A nanobody against Acetobacter YjgF, one substitution at a time

Let us begin with the surface that the binder covered. On our target, the translation initiation inhibitor YjgF from Acetobacter, it was a helical stretch together with neighbouring strands and a connecting loop, where aromatic rings and prolines lay among serines and arginines.

Here is the target: MGNTVQNSADHRSGPHARVERTSGGLKISGLCAPHPEGESIAEQCRAALEAGATLLADYGYSMQDVTRVTYLVSDTRDFPSCFPTLRHVFSAISPSVTLMWVKKFSNPHVRIEFELGVEQGPA

And here is the starting nanobody, 117 residues long: EVQLVESGGGLVQPGRSLTLSCAASGFTVSTIGMGWYRQAPGKQRELVAAIFREAIYFADSVKGRFTISRDNAKNSIYLQMNSLRPEDTALYYCAAFDLGRRFTDYWGQGTQVTVSS

Numbering runs sequentially along each chain and follows no antibody scheme. All the structures and effects I describe came from computation, with nothing measured by experiment. Each candidate carried one substitution in the best design so far, which I call the template.

We start with R102I, in the binder's CDR3. It seemed from the prediction that this variant bound far less strongly than the template. The arginine had rested against target S94 and P95 and hydrogen-bonded to the backbone of S94. With isoleucine, no reliable binding pose emerged. A hydrocarbon side chain cannot make that bond, which may explain the loss, and R102 stayed.

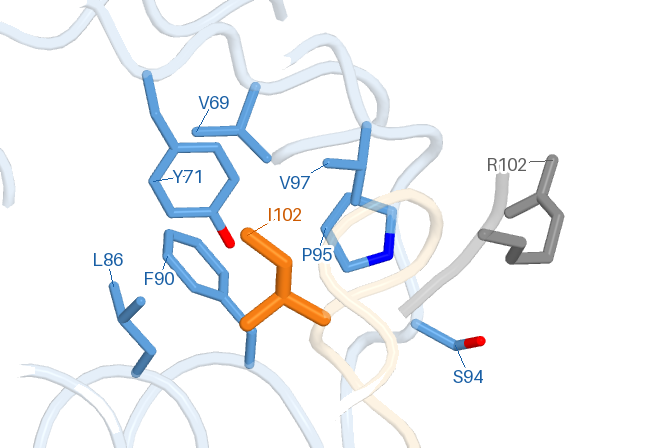
R102I laid onto the earlier design's pose, with the old side chain gray, the new one orange and target residues, including S94 and P95, blue. These views use one predicted model apiece and draw its polar contacts as dashes; only those that persist from model to model count as bonds in the text.

The next candidate was Y57W, in CDR2. Following this substitution, the target was expected to be bound about as well as by the template. Both rings lay against target P80 and S81, so the larger one apparently had nothing to add. The template kept its tyrosine.

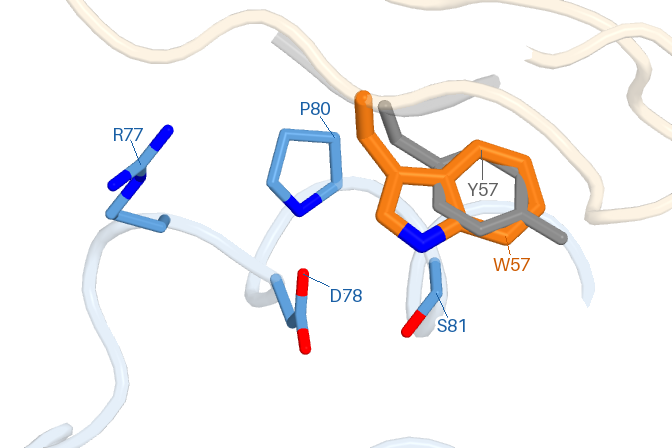
Y57W beside target R77, D78, P80 and S81.

Back in CDR3 came F103D. In comparison to the template, this binder showed a large loss of predicted affinity. The phenylalanine had nestled among target L86, R87, F90, S91, S94, P95 and V97, while its backbone hydrogen-bonded to S94 and P95. The aspartate variant could not be placed with confidence and was dropped. Burying a small, charged group in such a greasy spot was probably costly.

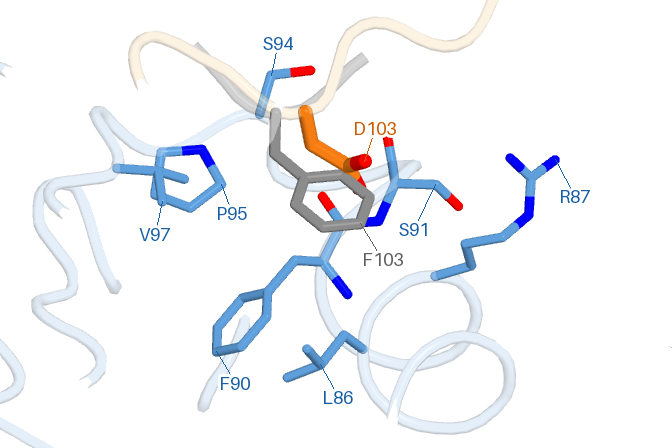
F103D among target L86, R87, F90, P95 and V97.

What about R53K, in CDR2? This variant seemed, as modelled, to bind about as strongly as the template. Arginine had leaned on target W101, whereas lysine only grazed it. I infer that close contact there mattered little, at least with the positive charge preserved. R53 remained.

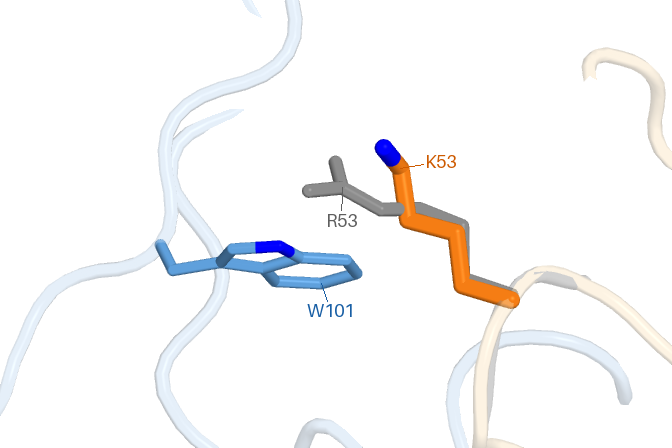
R53K next to target W101.

Then came F97L, in CDR3. Following it, the target was predicted to be bound far better than by the template. Leucine touched target F83 and R87, just as phenylalanine had, but the binder's framework residue Y37 now also met R87 and hydrogen-bonded to it. The smaller side chain plausibly let that arginine settle against the framework while keeping hydrophobic contact. This candidate became the template.

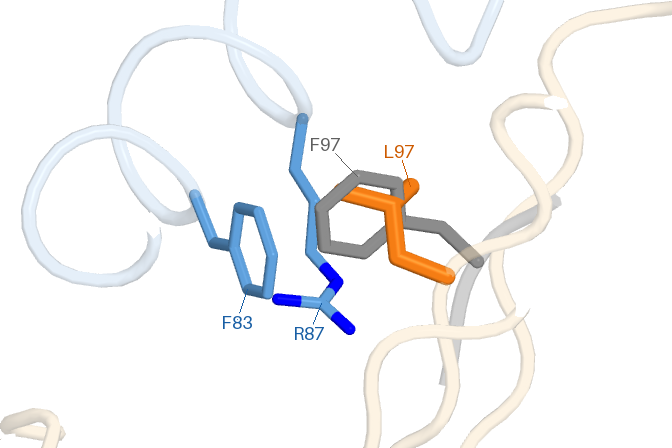
F97L with target F83 and R87.

The next substitution was A55Y, in CDR2. Compared with the new template, the binder carrying it showed a steep fall in computed affinity. Alanine had sat against target R77 and P80, and with tyrosine there was no dependable pose. There was probably too little room for a ring so near the helix, and alanine was retained.

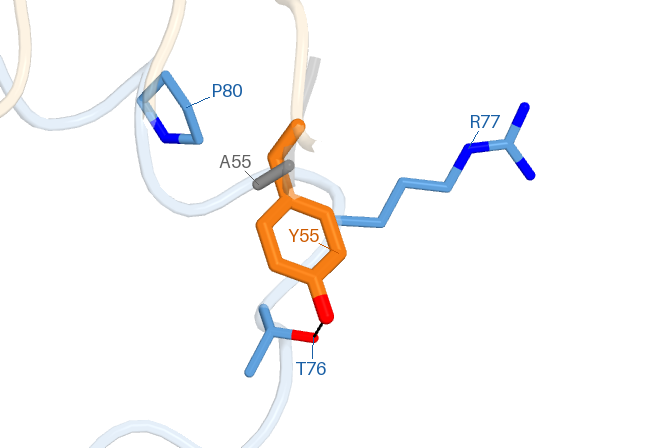
A55Y near target T76, R77 and P80.

In CDR1, we come to T31S. This variant appeared in the calculation to bind much less strongly than the template. Threonine had made no lasting contact with the target, yet the serine variant had no convincing pose. The missing methyl group might have supported the loop's shape, but the contacts do not explain the result. T31 stayed.

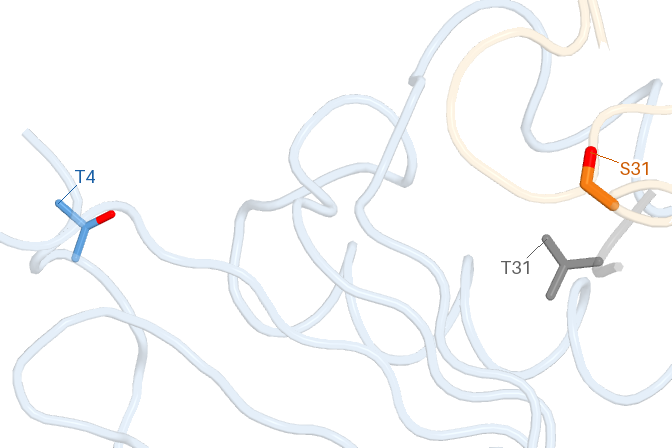
T31S with target T4.

Next was R101N, in CDR3. After this substitution, the target was expected to be bound far more weakly than by the template. The arginine's backbone had hydrogen-bonded to that of target V97, and the variant's placement was uncertain. Asparagine could in principle make the same bond, so the side chain presumably mattered in another way, perhaps through charge or loop conformation. The candidate was set aside.

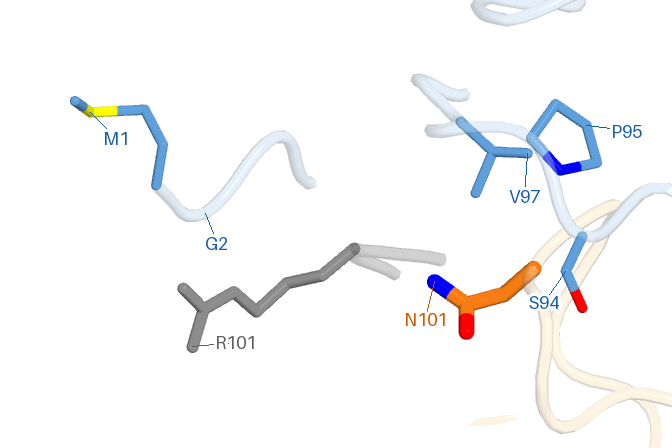
R101N laid onto the earlier design's pose, near target M1, G2, S94, P95 and V97.

Now take A50Y, in CDR2. Relative to the template, this binder showed a large drop in predicted affinity. Alanine's methyl group had met target F83, and the tyrosine variant yielded no trustworthy complex. Aromatic rings often pair well, but they need space, which was probably lacking here. The template was unchanged.

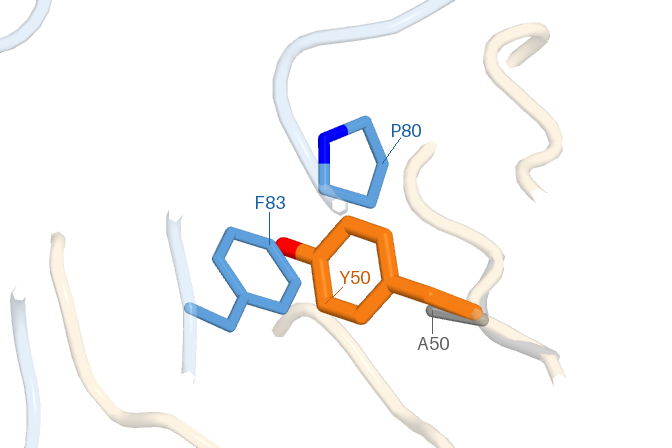
A50Y laid onto the earlier design's pose, beside target P80 and F83.

The next candidate carried G100Q, in CDR3. It seemed, by prediction, to bind more strongly than the template. Glycine and glutamine both only brushed target V97, so the contacts offered no explanation. One possibility is that replacing a flexible glycine steadied the loop. Q100 joined L97 in the template.

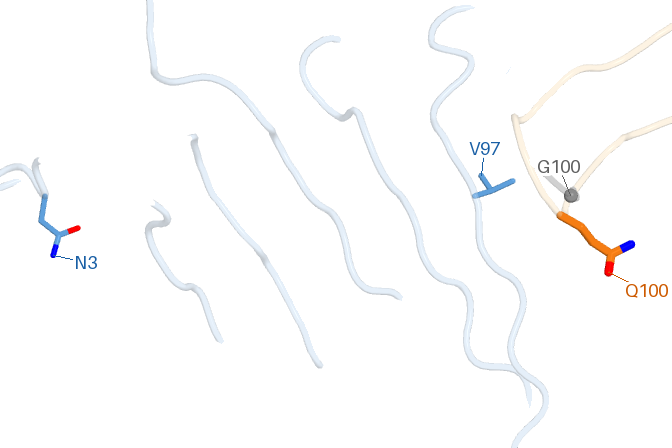
G100Q with target N3 and V97.

Further along that loop came F103L. Following it, the target was predicted to be bound less well than by the template. Leucine kept the backbone hydrogen bonds and still touched target L86, F90, P95 and V97, but no longer reached R87 or S91. Taken with the aspartate result, this suggested that a hydrophobic side chain preserved the pose, while the full ring filled the site better. F103 was kept.

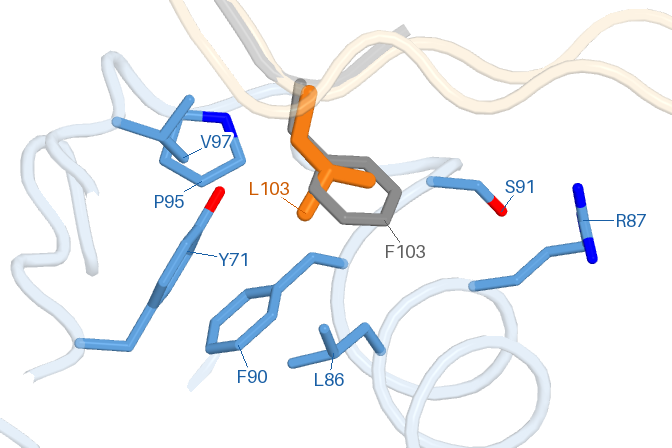
F103L among target L86, R87, F90, S91, P95 and V97.

Then L97F restored the starting residue at that CDR3 position. In comparison to the template, this binder showed a large loss of modelled affinity. The ring still contacted target F83 and R87, but a hydrogen bond that the template by then made from the backbone of binder A96 to target R87 disappeared. That fitted the idea of a ring getting in the arginine's way, and leucine stayed.

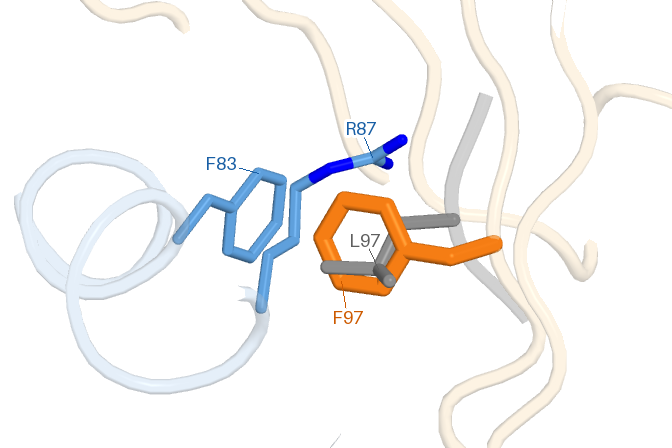
L97F beside target F83 and R87.

At the same position came L97E. This variant seemed, as computed, to bind less strongly than the template. Glutamate kept leucine's contact with target F83 but lost the one with R87. You might have expected a salt bridge, yet none appeared, and a charge beside the phenyl ring was probably a poor exchange for leucine. It was not carried forward.

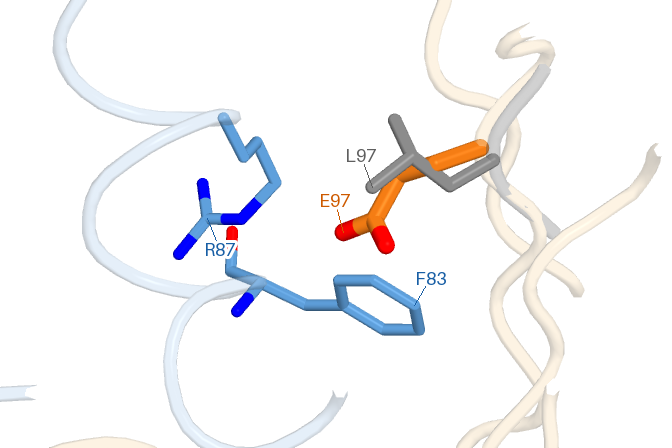
L97E beside target F83 and R87.

We return to CDR2 for F52R. With this substitution, the target was expected to be bound far worse than by the template. Phenylalanine had lain against a hydrophobic cluster formed by the target's F79, F83, L99 and W101. No credible pose was found with arginine, whose charge was likely unwelcome there. F52 remained.

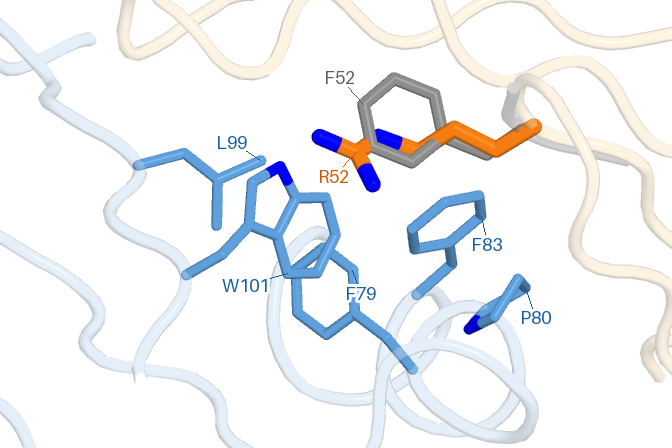
F52R laid onto the earlier design's pose, among target F79, F83, L99 and W101.

Another CDR3 candidate was L97Y. Against the template, it showed a loss of predicted affinity. Like leucine, tyrosine touched target F83 and R87, but R87 lost its packing against binder Y37 and its hydrogen bonds to Y37 and the A96 backbone. Again a ring appeared to disturb that network, although the contacts do not tell us why tyrosine cost less than phenylalanine. Leucine stayed.

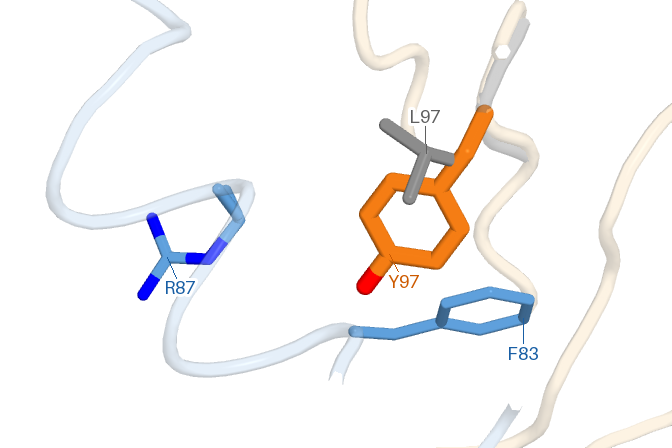
L97Y beside target F83 and R87.

Over in CDR1 came I32Y. It seemed from the modelling that this variant bound more strongly than the template. Neither residue held a steady contact with the target, but the backbone of binder Q100 gained hydrogen bonds to target N3. The effect was therefore probably indirect, with tyrosine perhaps nudging CDR3 toward the target's amino terminus. Y32 entered the template.

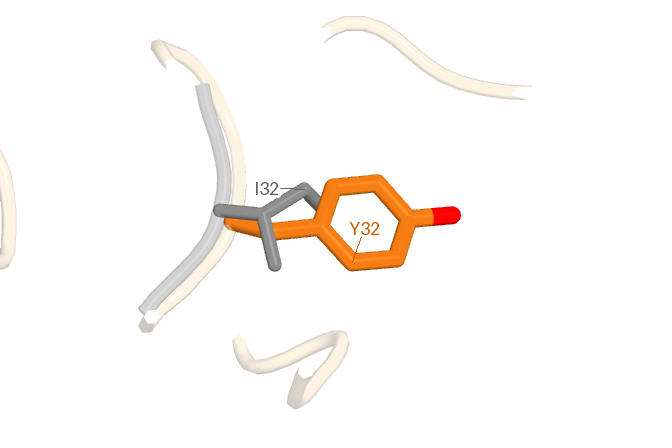
I32Y, with no target residue close enough to be drawn.

Now consider A50M, in CDR2. Following it, the target was predicted to be bound less well than by the template. Methionine touched target F83, as alanine had, and gained no new partner. Crowding would fit both substitutions here, since a flexible chain can adapt to a tight space more easily than a tyrosine ring. Alanine was kept.

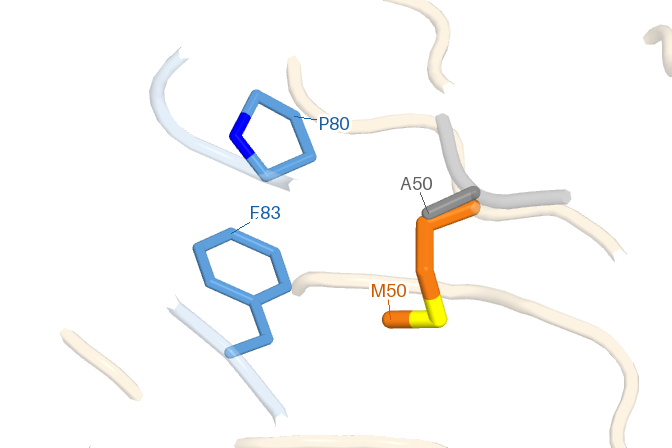
A50M near target P80 and F83.

The best design overall thus carried I32Y, F97L and G100Q. It was predicted to bind far better than the starting nanobody, and its interface was modelled with confidence.

Here is its sequence: EVQLVESGGGLVQPGRSLTLSCAASGFTVSTYGMGWYRQAPGKQRELVAAIFREAIYFADSVKGRFTISRDNAKNSIYLQMNSLRPEDTALYYCAALDLQRRFTDYWGQGTQVTVSS

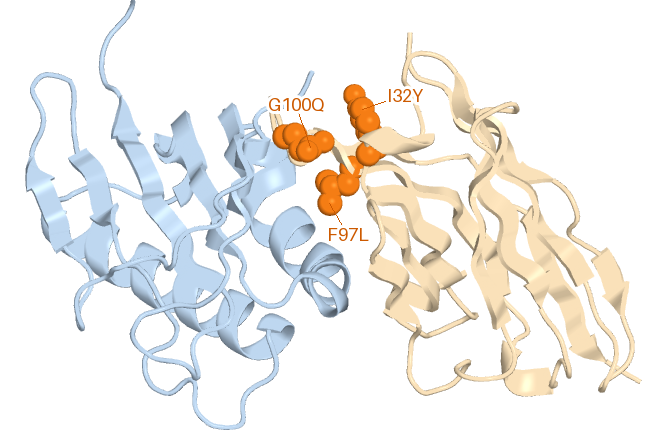
The whole final complex, with the target pale blue, the binder pale orange and the side chains that differ from the start as orange spheres.

So what does this target want from a binder? The predictions favored phenylalanines at binder positions 52 and 103, the first against the target's cluster around F83 and W101, the second against its L86, F90 and V97. They also favored leucine at binder position 97, which apparently left target R87 free to hydrogen-bond with binder Y37 and A96, alongside its salt bridge to D105 and its contact with W107.

Around that core, they favored keeping the binder's arginines at 101 and 102, small side chains at 50 and 55, and threonine at 31. Tyrosine was preferred at 32 and glutamine at 100, the latter meeting target G2, N3 and T4 in the final model. Binder positions 53 and 57 each tolerated a similar residue. What the predictions argued against was charge in the hydrophobic sites, a smaller side chain at 103, an aromatic ring at 97, and added bulk where the binder's alanines met the target's helix.